Nanobody variants against Geomicrobium acylphosphatase

The target is acylphosphatase from Geomicrobium: MRYHIVVHGAVQGVGFRQFTLQTAKKHHLSGWVRNRSDGAVEMNVQGDHSSMDSFLEEIRKGNDLSNVEDFITTKKENENDDSTFKIVY

The starting nanobody, numbered sequentially along its chain: QVQLVESGGGLAKPGGSLRLSCVATGTLSSTNVMGWYRQAPGKDRELVAEIFASGFAIYADSVKGRFTISRDDAKNAVYLQMSDLKSEDTAVYYCNINNEVEIGGGLYEVLYWGQGTRVTVSS

Structure prediction before any mutation:
């Protein structure tokens, strides 16, 4: 399963992209994460159901310095990813 | 085989409420994702809400704050509480279960769909 997610809140400049990367790798998810010019963090994430469930719960909590106020999610079709997760600039 | 039976659709006035129910028969994985999709006349089917086995819920932006999805795993059921209904909510609503099956060490998605329940919001 695959999602496009936009996260709003105090989520830039607080290590949230690195937290997202580490969390995605922990759960063997593929995709990417980046900062947006409007202050949001944007990501695409793909993997199995239990990994996605765990990932979404952790990302909604955020890391110690972040404050996740809102998720905007769009379901996407699966892509032929190379099983990597990366920060995109 | 898994079969889905939807109920709770009908006619509502703007600002009104409806509760959709969907009950699955058969065996589901412990990692299934339950959800509701809708299709308005002349539009593509869109995700309304879905709920993971943990209870983590995802909502379309157009329904956030107005709709609540829930599940009852003892009954193999998923519910959609719709509040503050608007004319743009008029659609056929489909129950969906995304079941995950392990075959030969691989994980595969098996999607089940209900036949749909019509919701009409008009003054």
């Amino acid at each position: 399963m695959r999602y496009h997610i936009v996260v709003h809140g105090a989520v830039q400049g607080v290590g949230f992209r690195q937290f997202t990367l580490q969390t995605a790798k922990k759960h063997h998810l593929s995709g990417w994460v980046r900062n947006r010019s409007d202050g949001a963090v944007e990501m695409n994430v793909q993997g199995d159901h239990s990994s996605m469930d765990s990932f979404l719960e952790e990302i909604r909590k955020g890391n110690d310095l972040s404050n996740v106020e809102d998720f905007i999610t769009t379901k996407k079709e699966n892509e032929n990813d190379d099983s990597t997760f990366k920060i995109v600039y | 085989q898994v079969q889905l039976v939807e109920s709770g659709g009908g006619l509502a006035k703007p600002g009104g409420s409806l509760r959709l129910s969907c009950v699955a028969t058969g065996t589901l994985s412990s990692t299934n994702v339950m959800g509701w999709y809708r299709q308005a006349p002349g539009k593509d089917r869109e995700l309304v809400a879905e709920i993971f086995a943990s209870g983590f819920a995802i909502y379309a932006d157009s329904v956030k704050g107005r709709f609540t999805i829930s599940r009852d795993d003892a009954k193999n059921a998923v519910y959609l509480q719709m509040s503050d209904l608007k004319s743009e909510d008029t659609a056929v609503y489909y129950c969906n279960i995304n079941n995950e099956v392990e075959i030969g060490g691989g994980l595969y998605e098996v999607l089940y769909w209900g036949q749909g329940t019509r919701v009409t919001v008009s003054s």

All structures and binding changes here are computed predictions, and none has been checked by measurement.

Variant 1. The starting nanobody, the first baseline, receives T31V, S54G and I58F. Its T31 makes a backbone hydrogen bond to target H49, S54 hydrogen-bonds to target D53 and E57, and I58 rests against target Y3. The modelled interface deteriorates sharply, and the mutations are dropped. No reliable pose emerges. Losing the serine hydroxyl and crowding position 58 are plausible causes, but their effects cannot be separated.

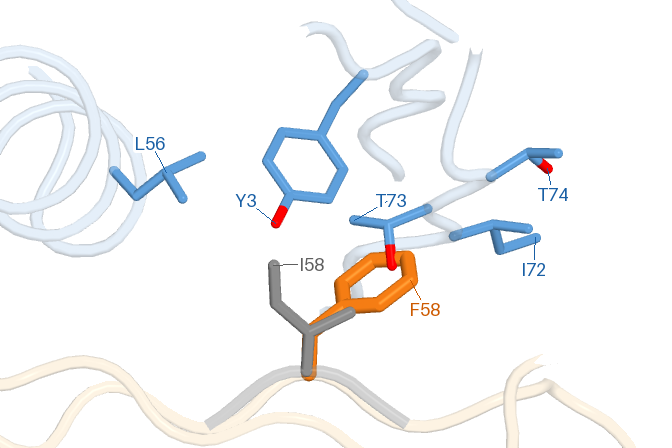
I58F on the baseline's pose near Y3 and T73, with the old side chain gray, the new one orange and target residues blue. In every panel, a dashed line is a polar contact in that particular model; the text counts only contacts that most of the models share.

Variant 2. T31S removes a methyl group from the CDR1 residue bonded to target H49. Predicted stability is essentially unchanged, and T31 stays. Serine makes the same backbone hydrogen bond, so the methyl probably contributes little.

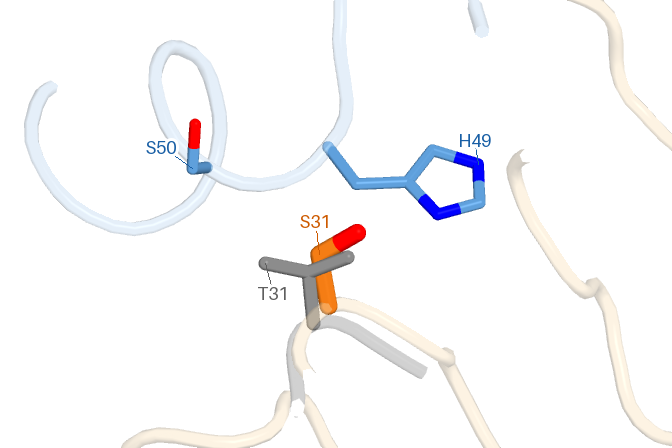
T31S beside target H49 and S50.

Variant 3. F56W enlarges a CDR2 ring that lies against target L56, E57 and R60. This is predicted to destabilize the complex severely, and F56 is retained. The nanobody has no dependable placement, perhaps because the indole is too bulky for this stretch of helix.

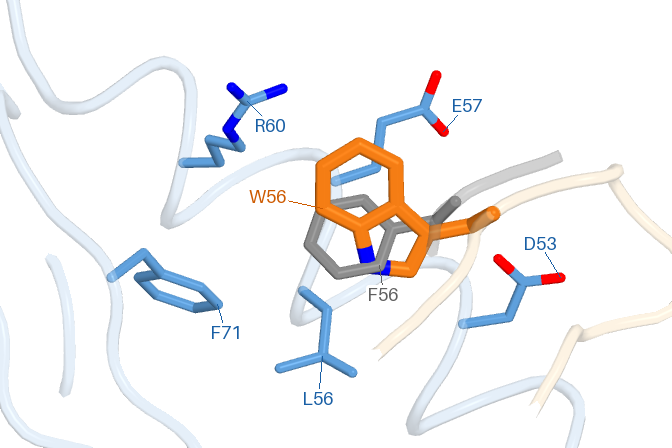
F56W near target L56, E57 and R60.

Variant 4. E102R reverses the charge of a CDR3 residue with no steady target contact. The modelled interface improves, and this variant becomes the baseline. R102 makes no persistent contact either, so the contacts leave the gain unexplained.

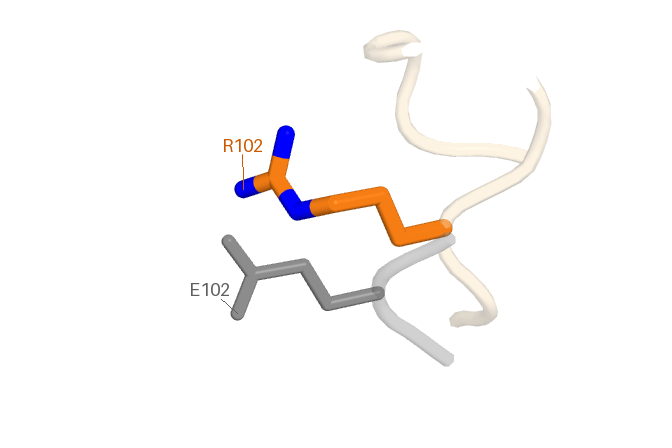
E102R, with no target residue close enough to draw.

Variant 5. F52H alters the CDR2 residue nestled among target M1, Y3, M52, D53 and L56. The mutation is predicted to destabilize the complex greatly and is discarded. Histidine still touches M1, Y3 and D53 and adds a hydrogen bond to Y3, but loses M52 and L56. The new bond apparently cannot make up for the lost hydrophobic packing.

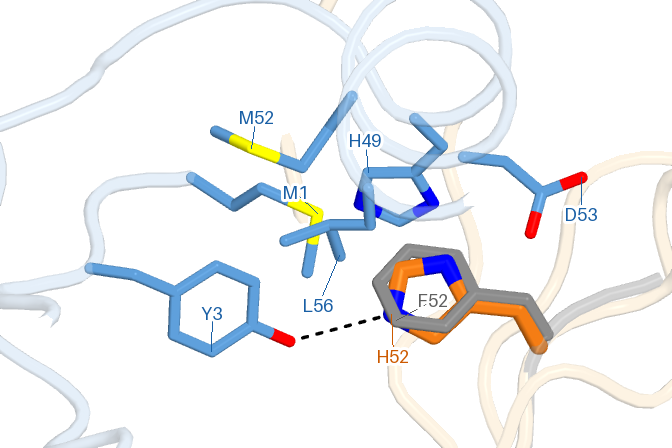
F52H among target M1, Y3, M52, D53 and L56.

Variant 6. I58L and N98D come together. In the baseline, I58 touches target Y3 and T73, while N98 in CDR3 leans on target H49. The pair is predicted to stabilize the complex, and both enter the baseline. L58 keeps the same partners, while D98 adds a hydrogen bond to H49 and a salt bridge with target K75. That charge pairing is a likely contributor, although neither mutation is tested alone.

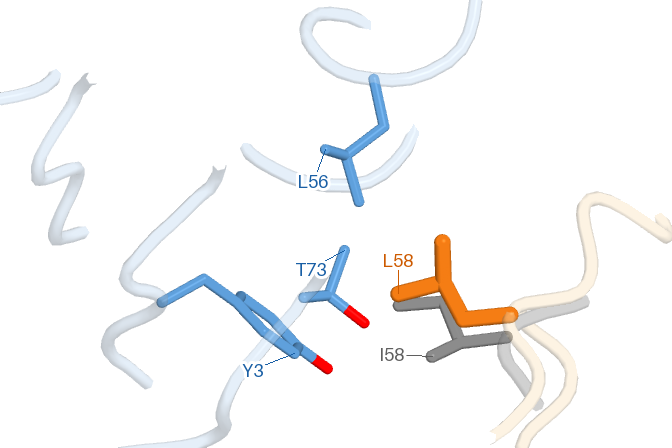
I58L beside target Y3, L56 and T73.

Variant 7. T31P places proline where the nanobody backbone hydrogen-bonds to target H49. The modelled interface deteriorates badly, so threonine remains. Proline touches H49 without that bond, and nanobody E109 gains a hydrogen bond to the backbone of target M1. Proline lacks an amide hydrogen and restricts the backbone, either of which could disrupt a bond that both threonine and serine support.

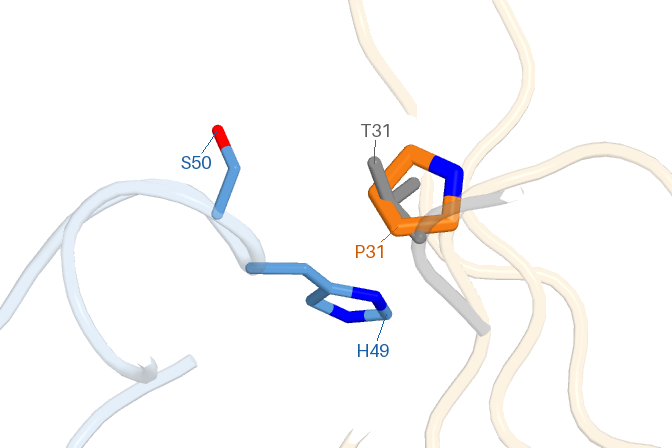
T31P beside target H49 and S50.

Variant 8. A57T changes a CDR2 residue that has no steady contact with the target. Predicted stability holds about level, and A57 stays. T57 makes a backbone hydrogen bond to target R60. Elsewhere, nanobody V33 reaches target M1, E109 bonds to target N78, and E50 trades packing against target Y3 for K75. These shifts bring no evident net benefit.

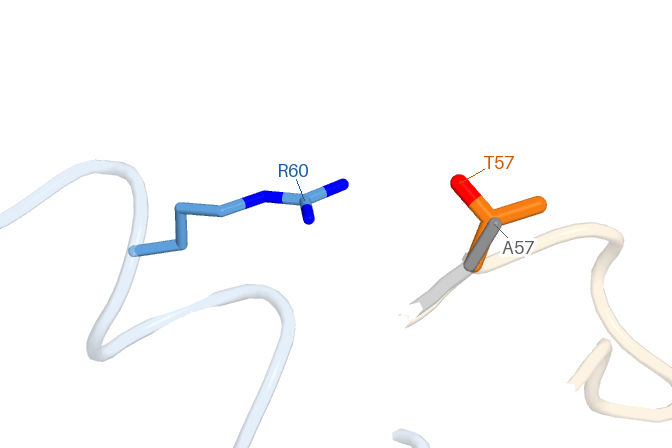
A57T beside target R60.

Variant 9. F52Y is paired with E100N. F52 fills the patch around target M52 and L56, while E100 in CDR3 lies against target H49 and hydrogen-bonds to its backbone. The combination is predicted to destabilize the complex strongly and is set aside. No trustworthy pose results. A hydroxyl may fit poorly in the hydrophobic patch, or asparagine may be too short to reach H49.

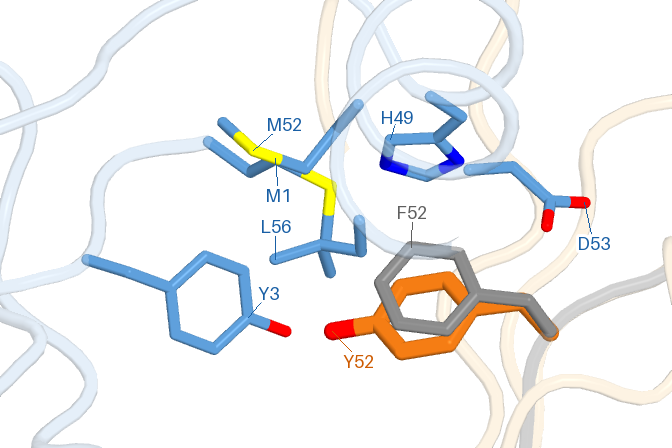
F52Y on the baseline's pose, among target M1, Y3, M52 and L56.

Variant 10. E50L and D98N remove two nanobody carboxylates that form salt bridges with target K75. E50, in CDR2, also touches and hydrogen-bonds to target Y3, as D98 does with target H49. The modelled interface deteriorates drastically, and neither mutation is kept. The pose becomes uncertain. Since earlier designs dock with N98, suspicion falls on E50L or on losing both partners of K75.

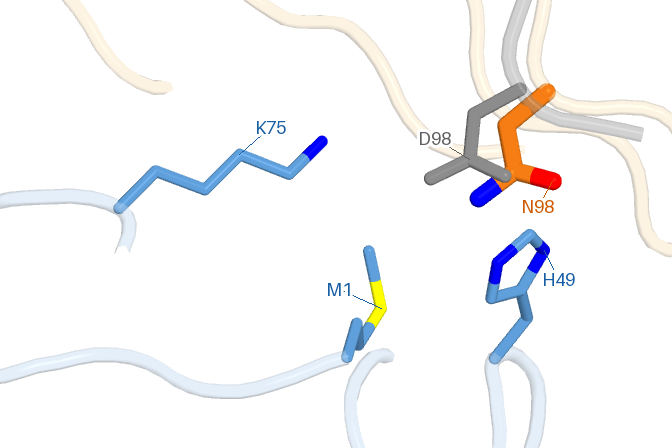
D98N on the baseline's pose, near target M1, H49 and K75.

Variant 11. T31V, S54G and L58Y replace the nanobody residues that bond to target H49, bond to target D53, and touch target Y3 and T73, respectively. Together they are predicted to destabilize the complex severely, leaving the baseline as it is. No convincing pose is found. As in variant 1, the cause could be the lost hydroxyls, the ring at 58, or both.

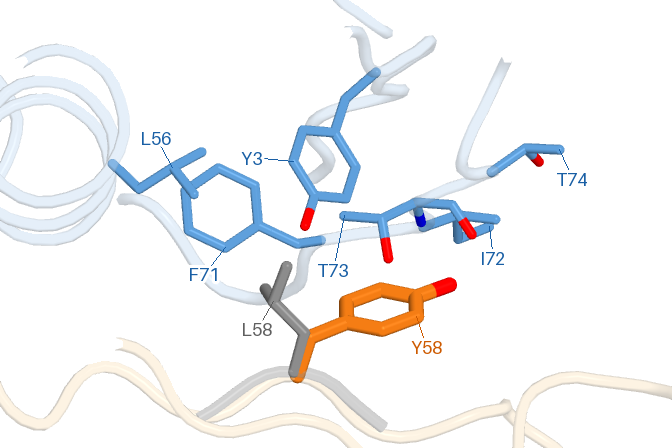
L58Y on the baseline's pose, near target Y3, L56 and T73.

Variant 12. D98N is combined with N99R. D98 engages target H49 and K75, whereas its neighbor N99 only grazes H49. The modelled interface deteriorates, and both mutations are dropped. N98 preserves the packing and hydrogen bond with H49 but loses the K75 salt bridge, and R99 remains peripheral. The missing bridge is a likely cause, though the added positive charge may also matter.

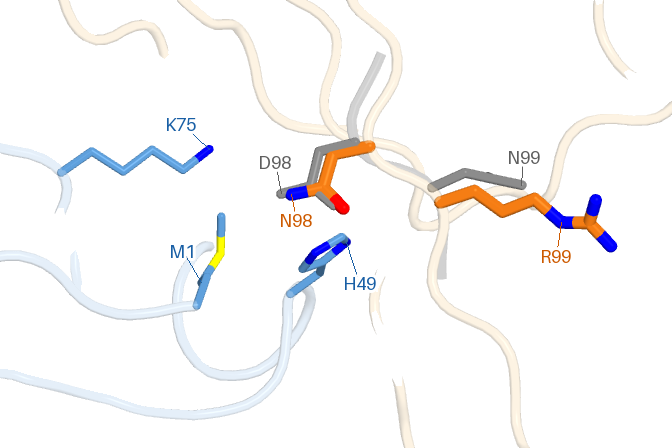
D98N and N99R near target M1, H49 and K75.

Variant 13. L58F alone puts a ring where leucine meets target Y3 and T73. It is predicted to destabilize the complex, so L58 stays. F58 touches the same two residues, but nanobody E50 loses its packing against Y3, while V33 gains contact with target M1. The larger side chain may disturb the fit around Y3.

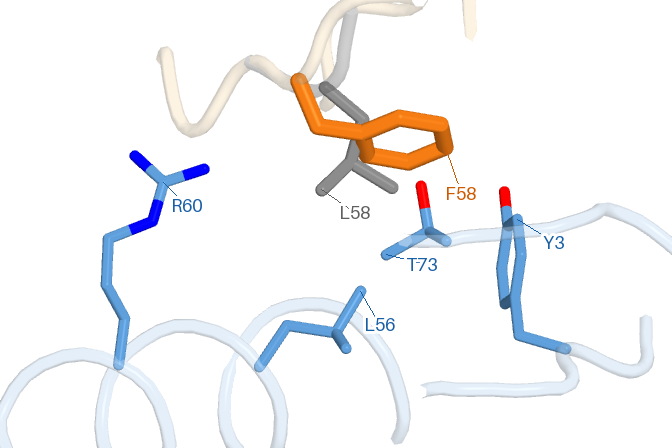
L58F near target Y3, L56, R60 and T73.

Variant 14. L58I restores the original residue beside target Y3 and T73, and L111D adds a charge at a CDR3 position with no steady target contact. The modelled interface deteriorates, and the baseline stands. I58 keeps both partners, D111 finds none, and nanobody E109 gains hydrogen bonds to target N78 and the M1 backbone. These contacts do not account for the decline.

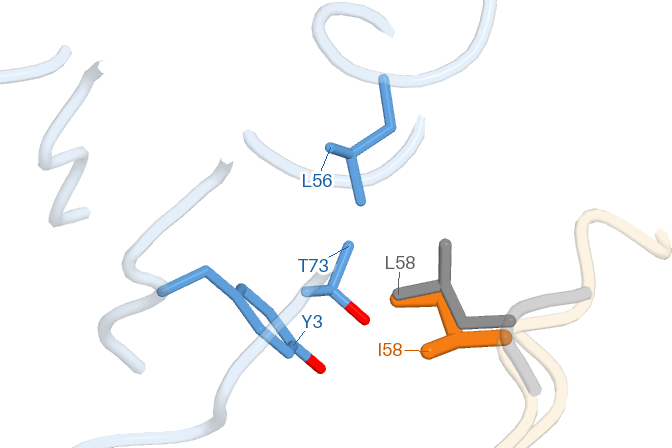
L58I beside target Y3, L56 and T73.

Variant 15. E50L, S54R and N99A are applied together. E50 engages target Y3 and K75, S54 hydrogen-bonds to target D53, and N99 just brushes target H49. A large destabilization of the complex is predicted, and none is adopted. There is no credible pose to inspect. Leucine cannot reproduce the polar bonds of E50, and arginine may be too long for position 54 despite the acidic residues nearby.

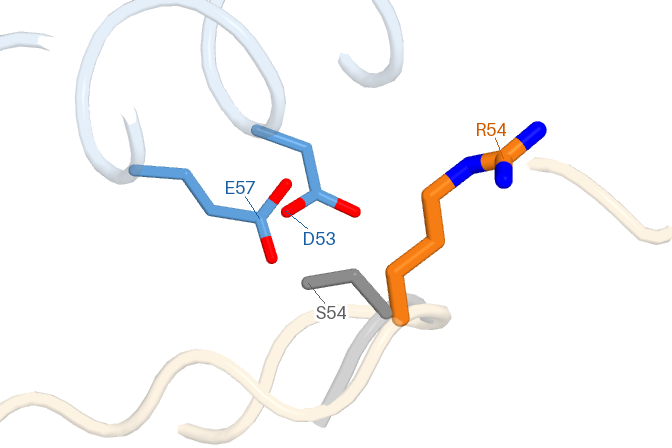
S54R on the baseline's pose, beside target D53 and E57.

Variant 16. F56G removes the nanobody ring covering target L56, E57 and R60. The modelled interface deteriorates steeply, and F56 is kept. No stable placement emerges, probably because glycine gives up the packing and loosens the loop. Taken with F56W, this suggests that the site suits a side chain of about phenylalanine's size.

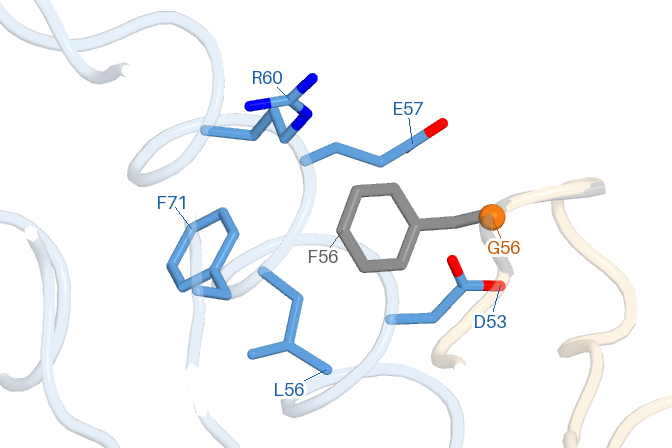
F56G on the baseline's pose, near target L56, E57 and R60.

Variant 17. N32A in CDR1 accompanies N99D and E109D in CDR3. Both asparagines only skim target H49, while E109 hydrogen-bonds to it and touches target M1. The set is predicted to stabilize the complex and becomes the baseline. A32 and D99 remain marginal contacts, and D109 keeps the H49 bond but leaves M1. Nanobody V33 now reaches M1, while D98 loses its hydrogen bond to H49. The contacts offer no clear explanation, and no single mutation can be credited.

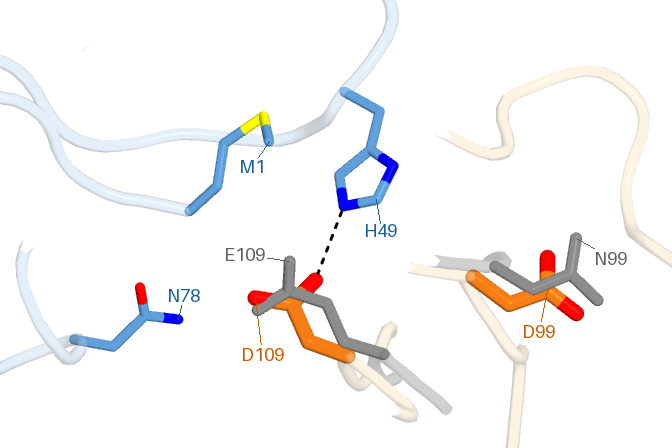
E109D and N99D near target M1, H49 and N78.

The best design overall is variant 17, carrying N32A, I58L, N98D, N99D, E102R and E109D. Its interface is confidently modelled, and its predicted binding is much better than that of the starting nanobody.

Final sequence: QVQLVESGGGLAKPGGSLRLSCVATGTLSSTAVMGWYRQAPGKDRELVAEIFASGFALYADSVKGRFTISRDDAKNAVYLQMSDLKSEDTAVYYCNIDDEVRIGGGLYDVLYWGQGTRVTVSS

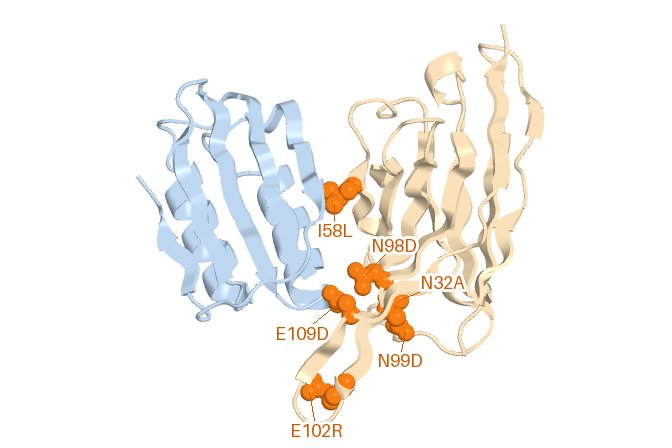
The final complex, with the target pale blue, the nanobody pale orange and side chains that differ from the start as orange spheres.

Against this target, the predictions favor a hydrophobic CDR2 core: F52 in the patch formed by target M1, Y3, M52, D53 and L56, F56 against target L56, E57 and R60, and an aliphatic residue, here leucine, at 58 beside target Y3, F71 and T73.

Around that core, the favored designs keep complementary polar groups. Nanobody E50 and D98 pair with target K75, E50 also bonds to target Y3, and the small S54 bonds to target D53. Target H49 is held by the backbone of threonine or serine at 31 and by V33, D98, E100 and D109. Nanobody K64 pairs with target D70, although D61 places a like charge nearby; neither position is varied.

The predictions argue against histidine at 52, tryptophan or glycine at 56, phenylalanine at 58 and proline at 31. Removing the acids at 50 or 98, or replacing S54, also looks unfavorable, though that evidence comes only from combined mutations. An added hydrogen bond does not by itself make a better modelled interface, particularly when it comes at the cost of hydrophobic packing.